# Minibinder design against a HicB-like antitoxin protein

The target is a HicB-like antitoxin domain-containing protein from Hyphomicrobiales, and the binder is a 93-residue miniprotein.

Target sequence: MRVVALIHKDDGTDYGVSFPDFPGCISGGASLDEALARSTEALNAHIAVMLEDGDPIPTPRALDDLKADPDYAVDFDGAVIATVPAFVAGRRSQRVNVTIDGDLLEEIDAAAKAFPGGRSGFLAQAAREKIANAR

Starting binder: MKKEIHFFPPDAKIKEFRYLLLALSAELEEYGKLNAWLLFFLMNAVEKLKENYEDAEELFEEMLEIAEEADDENAEEIIETAKEVLKEIKERR

Predicted complex (target, then binder):
């Protein structure tokens, strides 16, 4: 899916990026290209945390609908408008059955108390880290 | 200037502010600084929470830590505002 982003720049500043349909999602950069590249990473990380927390992923609104929304209309003043691709592959979470050592499972659950998304979020993050390190 | 930019909707939930703080902490950890727009997003969040939120003490503490770690002149108003709010919260106990 593609998400509307607002790119903010004043004279003498770097770039800031916000996403009206994803409050709290932000990025920045020293150039437009960097800000946009970081925006893709930021948006996908934000969506991943929302999925881990069990939050519904909002349906991105079209530009004209966002401009008409009085909650966000002022945010467009002076902003450059872009669309940023988002991957919602994690949105197709699948129930799977696994066998895990009981003592390890207790350690996982203890560690997962501090993680958004609990056991499932912890295991997904650990698997992503293992995959990245296997390169 | 009193420019009201609405990075958060009027019905923003505490979790959405927490998402912002996670993103800002990650930016500091990776790049060692927050640019002026990221600090502006943080100031906007501080003002929104100041106006509308009970039980936000922990968020203000995190906002203060982020602003102090940024070590930037553009964070000075954020630091002052967060300290004022935290002091008021503690005095009302």
């Amino acid at each position: 899916m593609r998400v509307v982003a607002l790119i903010h720049k004043d004279d003498g500043t770097d770039y800031g990026v916000s996403f009206p349909d994803f409050p709290g999602c932000i990025s920045g950069g020293a150039s437009l290209d960097e800000a946009l590249a970081r925006s893709t990473e930021a948006l996908n990380a934000h969506i991943a945390v929302m999925l881990e927390d069990g939050d519904p992923i909002p349906t991105p609104r079209a530009l004209d609908d966002l401009k008409a929304d009085p909650d966000y209309a002022v945010d467009f003043d002076g902003a450059v408008i872009a669309t940023v691709p988002a991957f919602v592959a994690g949105r197709r979470s699948q129930r799977v059955n696994v066998t895990i050592d009981g003592d390890l499972l207790e350690e996982i659950d203890a560690a997962a108390k501090a993680f958004p998304g609990g056991r499932s979020g912890f295991l997904a993050q650990a698997a992503r880290e293992k995959i990245a390190n296997a390169r | 200037m009193k420019k009201e930019i609405h990075f958060f909707p009027p019905d923003a939930k505490i979790k959405e502010f927490r998402y912002l703080l996670l993103a800002l902490s990650a930016e500091l950890e990776e790049y060692g600084k927050l640019n002026a727009w990221l600090l502006f997003f943080l100031m906007n969040a501080v003002e929104k929470l100041k106006e509308n939120y009970e039980d936000a003490e922990e968020l203000f503490e995190e906002m203060l830590e982020i602003a102090e770690e940024a070590d930037d002149e553009n964070a000075e108003e954020i630091i002052e505002t967060a300290k004022e709010v935290l002091k008021e919260i503690k005095e009302r106990r």

The site spans target strands carrying His8, Gly16 and Ile26, a helical stretch from Arg38 to Met50, and several aspartate-rich segments. The binder meets it with an N-terminal loop and two helices. All structures and outcomes here are computed predictions, untested by experiment. Mutations always refer to the binder, and each design is built on and compared with the working design, the best so far.

1. I5Y changes a loop isoleucine that rests against target Asp75. With this mutation, the target is predicted to find the binder a tighter partner. The tyrosine adds contact with target Val74 and a hydrogen bond to the Asp77 backbone, while binder Met1, Lys2 and Phe7 gain polar contacts. Its longer reach probably secures the loop. This becomes the working design.

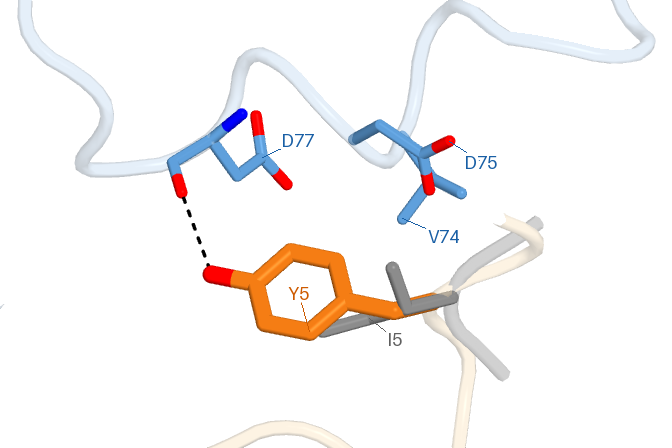
I5Y beside target Val74, Asp75 and Asp77, with the old side chain gray, the new one orange and target residues blue. These views use one predicted model apiece and draw its polar contacts as dashes; the text counts only contacts that most of the models share.

2. E16D shortens a first-helix glutamate lying against target Pro23. The variant is one to drop, with weaker predicted binding. Aspartate still reaches Pro23, but binder Met1, Lys2 and Tyr5 lose contacts, which may account for the decline.

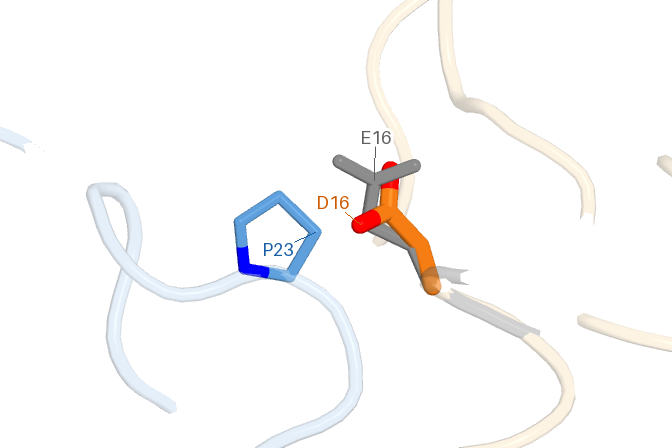
E16D beside target Pro23.

3. I14L/E30I/W37F/N44R alters one contacting residue, second-helix Trp37, which covers target His8, Lys9, Tyr15 and Gly16 and hydrogen-bonds to Thr13. Predicted binding strength is far lower than for the working design. Phenylalanine keeps only His8 and Gly16. Its smaller ring, lacking an NH donor, is the likely cause, though the mutation is not isolated.

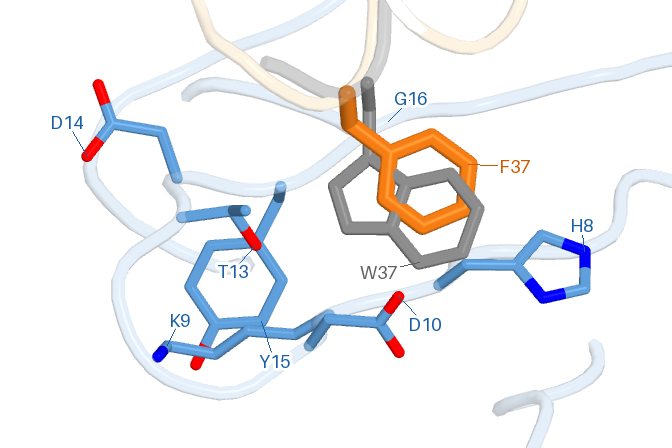
W37F with target His8, Lys9, Thr13, Tyr15 and Gly16.

4. F8S/E16V/A23F/W37E replaces binder residues touching target Pro23, Gly24, Ile26 and the patch around His8. Its computed affinity comes out far behind. The binder cannot be placed reliably, so new contacts are unknown. Removing two aromatic rings plausibly contributes.

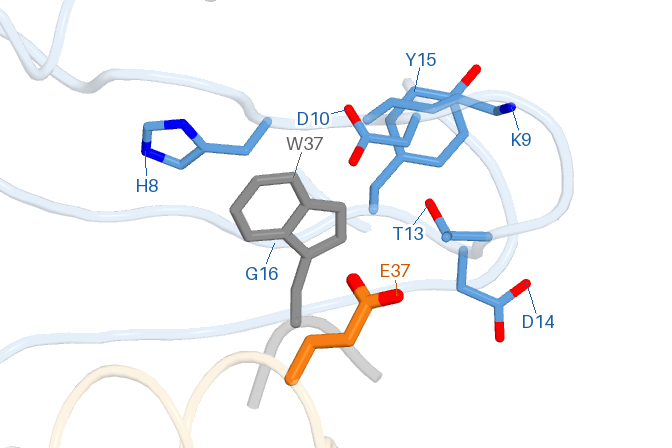
W37E laid onto the earlier design's pose, near target His8, Tyr15 and Gly16.

5. Y5F/P9W/Y19R/E27R changes two loop contacts and two on the first helix. Binder Pro9 meets target Pro23 and Tyr72; binder Tyr19 lies against target His46, Val49 and Met50 and hydrogen-bonds to Asp53 and Asp55; binder Glu27 pairs with target Arg38. I'd call this a heavy loser for predicted binding. No dependable binding mode emerges. Losing the Tyr19 ring and facing Arg38 with another arginine are both plausible causes.

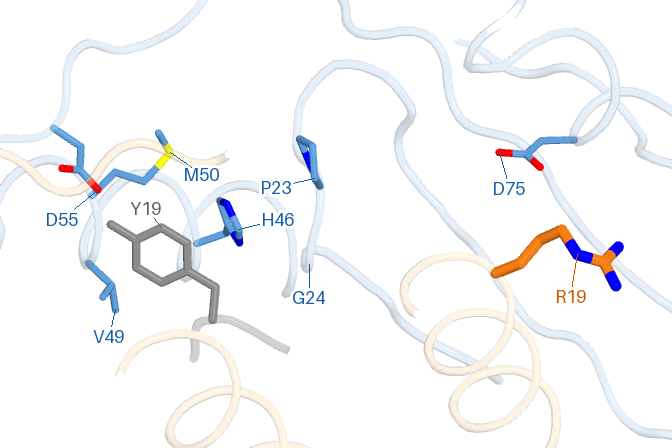
Y19R laid onto the earlier design's pose, near target His46, Val49, Met50 and Asp55.

6. E27D shortens the glutamate that forms a salt bridge with target Arg38. Predicted affinity is greatly diminished. Aspartate makes no lasting contact, apparently falling short of the arginine, and binder Lys2 and Tyr5 lose their hold on target Asp77. In this setting, either loss could matter.

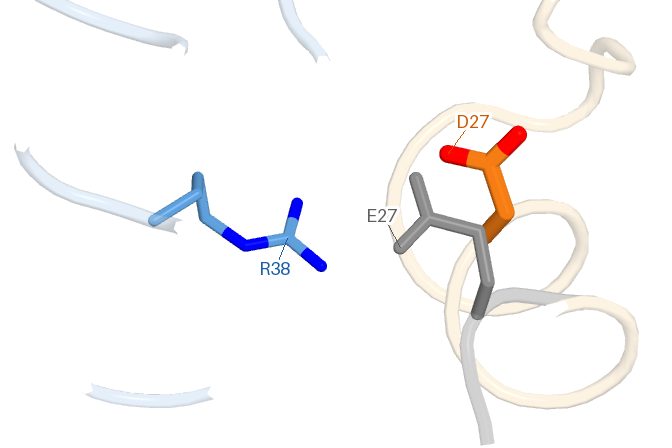
E27D near target Arg38.

7. E4K reverses the charge of a loop residue that grazes target Val74. The target is expected to find this binder a looser partner. Lysine also only brushes Val74, while binder Met1 and Lys2 lose their bonds to target Asp10 and Asp77, suggesting an unsettled N-terminus.

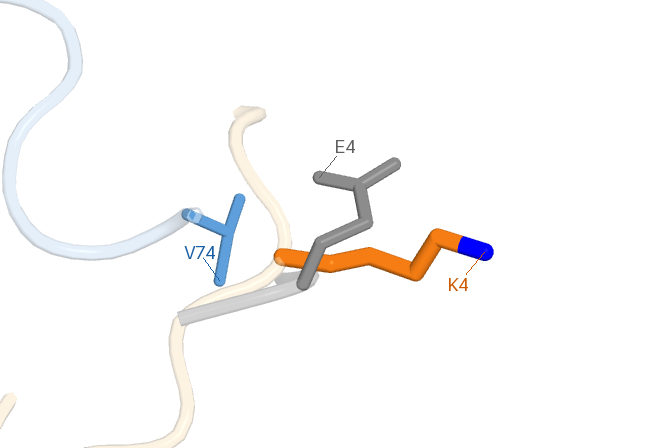
E4K beside target Val74.

8. L24W enlarges a first-helix residue at the edge of target Ile26. This variant is set aside, as modelled binding weakens. Tryptophan gains no further contact, and binder Phe7, Leu20 and Trp37 each lose one. The bulk may shift the binder slightly.

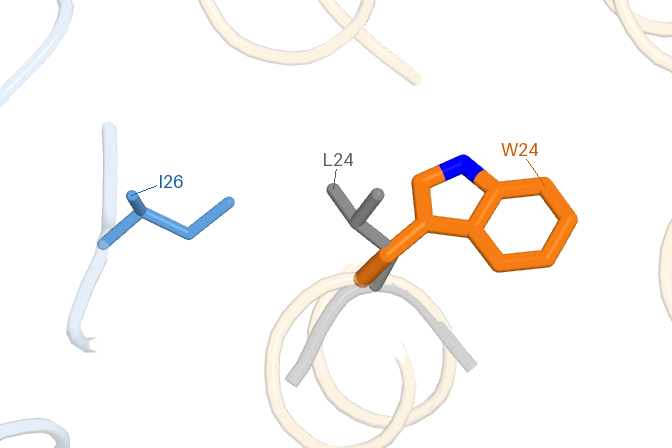
L24W beside target Ile26.

9. Y19E/E27K/Y31F/A36M changes binder Tyr19 on the target helix, Glu27 and Tyr31 against target Arg38, and Ala36 at the fringe of target Thr13. Predicted binding strength falls far below the working design's. The binder's placement is uncertain. Glutamate near target Asp53 and Asp55, and lysine near Arg38, could both be repelled.

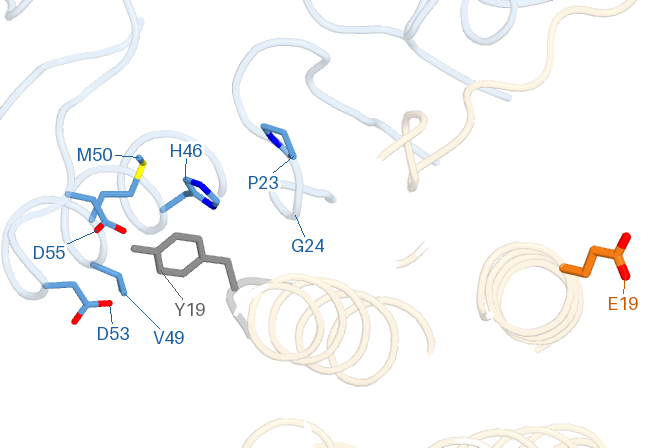
Y19E laid onto the earlier design's pose, near target His46, Met50, Asp53 and Asp55.

10. A23Q lengthens a first-helix alanine that sits against target Ile26. Its predicted affinity comes out far behind. Glutamine keeps Ile26 and hydrogen-bonds to the target Ala42 backbone, but binder Met1, Lys2 and Trp37 lose contacts. Accommodating the long side chain may disturb the wider fit.

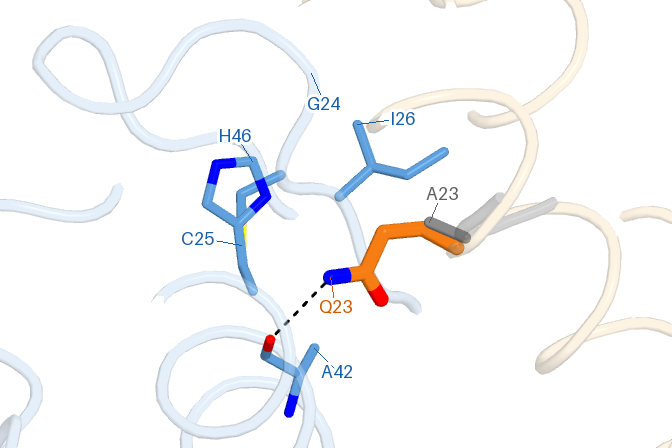
A23Q with target Ile26, Ala42 and His46.

11. A23N/E27D/F41Y/Y53S changes binder Ala23 against target Ile26, Glu27 opposite target Arg38, and Tyr53, outside the interface. Second-helix Phe41 covers target His8, Gly16, Val17, Ser18 and Ile26. I'd call this combination a winner for predicted binding. Binder Asn23 hydrogen-bonds to target His46 and the Gly24 backbone, and binder Tyr41 gives up His8 but bonds to the target Val17 backbone. These bonds may outweigh the lost salt bridge, though no mutation can be credited alone. All four enter the working design, including E27D, which was costly by itself.

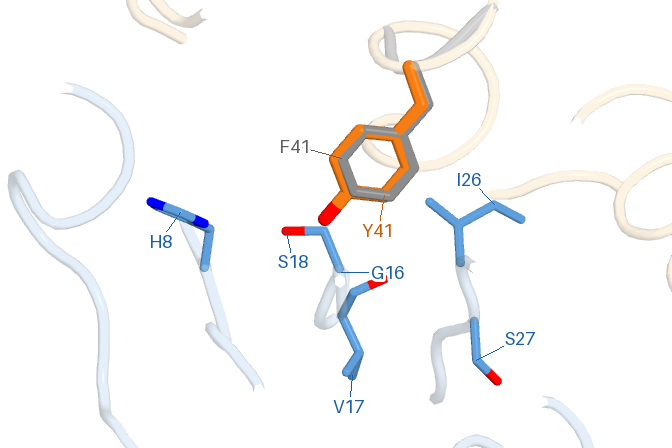
F41Y with target His8, Gly16, Val17, Ser18 and Ile26.

12. Y5F/H6Q/N23S/D71G changes binder Tyr5 and His6, which touch target Val74 and bond to the Asp77 and Asp71 backbones, respectively. It also replaces hydrogen-bonding Asn23 and the binder's own Asp71, which makes no contact. Computed affinity is sharply diminished. Phe5 and Gln6 lose Val74 and those two bonds, and Ser23 keeps only target Ile26. The losses probably add up.

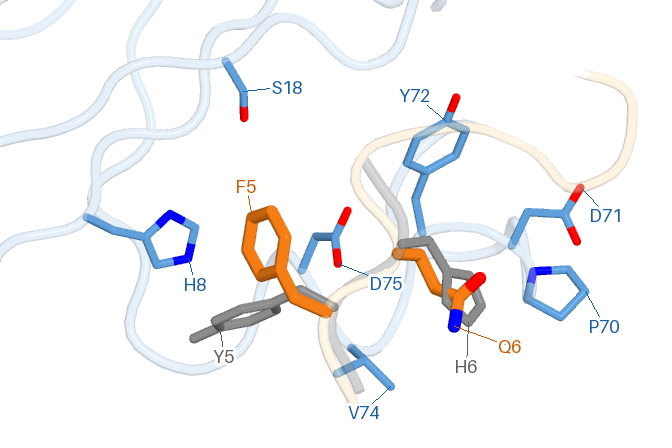
Y5F and H6Q with target His8, Asp71, Val74 and Asp75.

13. A36L enlarges a second-helix alanine that skims target Thr13. The target is predicted to find this binder a much looser partner. Leucine contacts Thr13 and its backbone bonds to target Asp14, while binder Tyr5 loses target Val74. These contacts do not explain so large a drop.

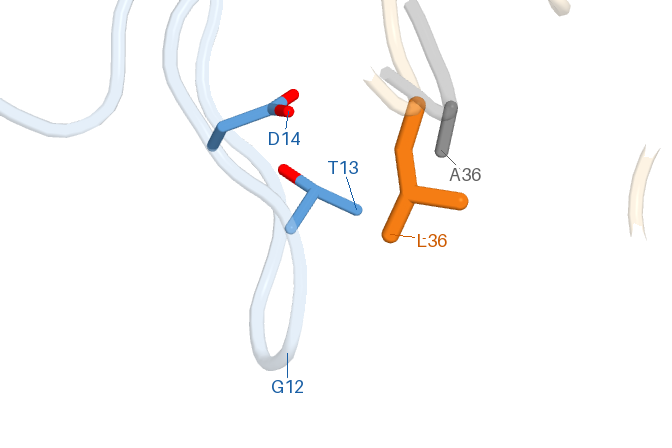
A36L beside target Thr13 and Asp14.

14. M1F replaces the first residue, whose backbone hydrogen-bonds to target Asp10. The variant is dropped, with far weaker predicted binding. Phenylalanine keeps that bond and adds contact with target Thr13, leaving the cause unclear.

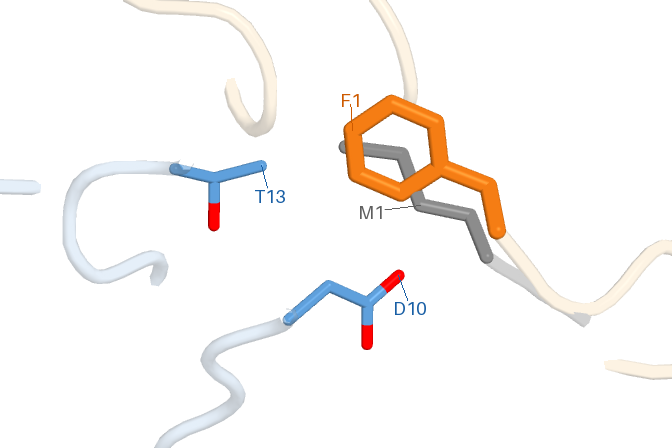
M1F beside target Asp10 and Thr13.

15. E4K returns in the current working design, where Glu4 still grazes target Val74. Modelled binding strength is lower. Lysine now contacts Val74 and forms a salt bridge with target Asp77, but binder Met1 and Lys2 again lose their bonds. The new bridge seems merely to replace that of Lys2.

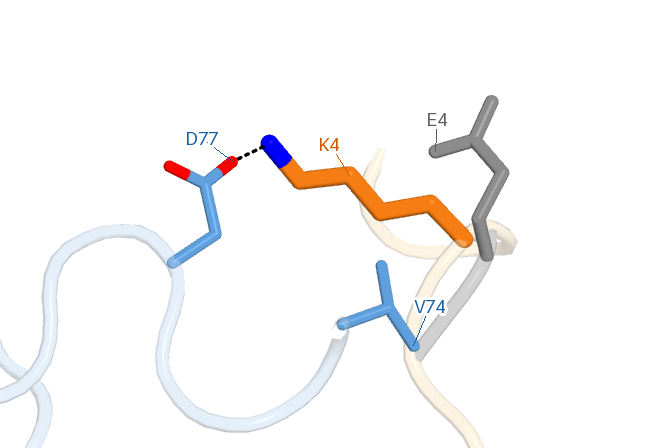
E4K beside target Val74 and Asp77.

16. E16R reverses the charge of the glutamate against target Pro23. Its expected affinity comes out behind. Arginine keeps Pro23 and pairs with target Asp55, while binder Pro9 loses target Tyr72. As with aspartate here, small disturbances of the N-terminal loop may be responsible.

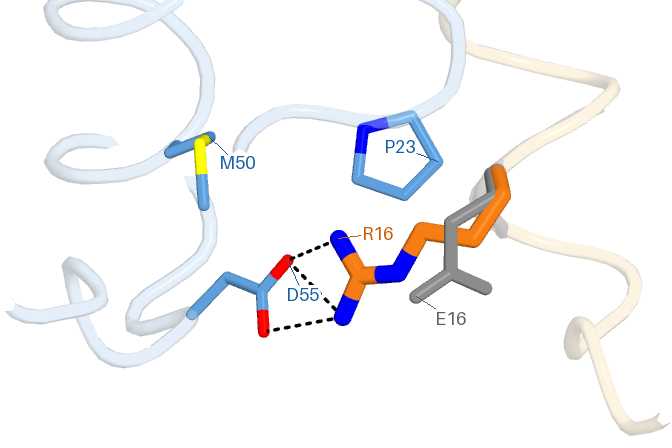
E16R with target Pro23, Met50 and Asp55.

17. Y41A removes the ring spanning target Gly16, Val17, Ser18 and Ile26. I'd call it a major loser for predicted binding. Alanine reaches only Ile26, the bond to Val17 disappears, and several N-terminal contacts go too. The ring probably fills the space above the target's glycine.

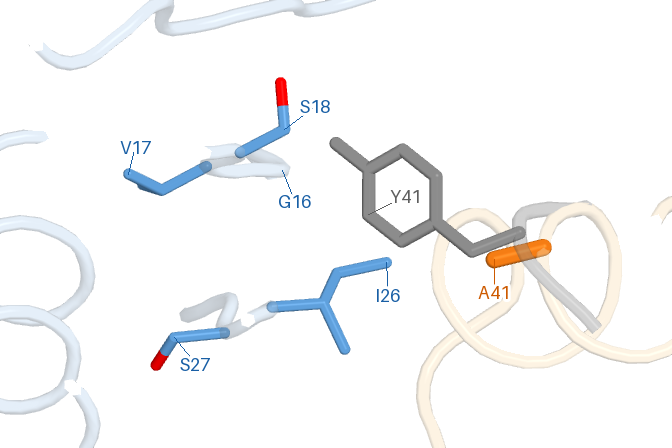
Y41A with target Gly16, Val17, Ser18 and Ile26.

The best overall is design 11, carrying I5Y/A23N/E27D/F41Y/Y53S. It has a confidently modelled interface and is predicted to bind far better than the starting binder.

Final binder: MKKEYHFFPPDAKIKEFRYLLLNLSADLEEYGKLNAWLLFYLMNAVEKLKENSEDAEELFEEMLEIAEEADDENAEEIIETAKEVLKEIKERR

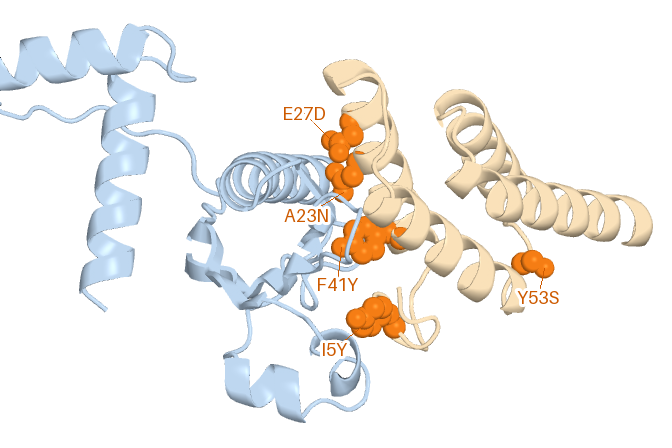
The final complex, with the target pale blue, the binder pale orange and side chains that differ from the start as orange spheres.

The predictions favor aromatic side chains that also hydrogen-bond. The clearest cases are binder Tyr5, reaching the target Asp77 backbone, and Tyr41, covering the strand around target Gly16. Binder Trp37 by target His8 and Tyr19 by target His46 and Met50 also appear to carry the interface, although they were changed only in combinations, as was binder His6. Position 23 seems to suit a short amide reaching target Gly24 and His46, with binder Leu20 and Leu38 providing nonpolar cover for target Ile26.

The predictions disfavor extra bulk at binder positions 1, 24 and 36, glutamine at 23, lysine at 4, and aspartate or arginine at 16. Positive charge at 27, facing target Arg38, also looks risky, and shortening Glu27 is tolerated only alongside the other mutations of design 11. An added contact is not enough by itself, since several designs gain one and still lose predicted affinity.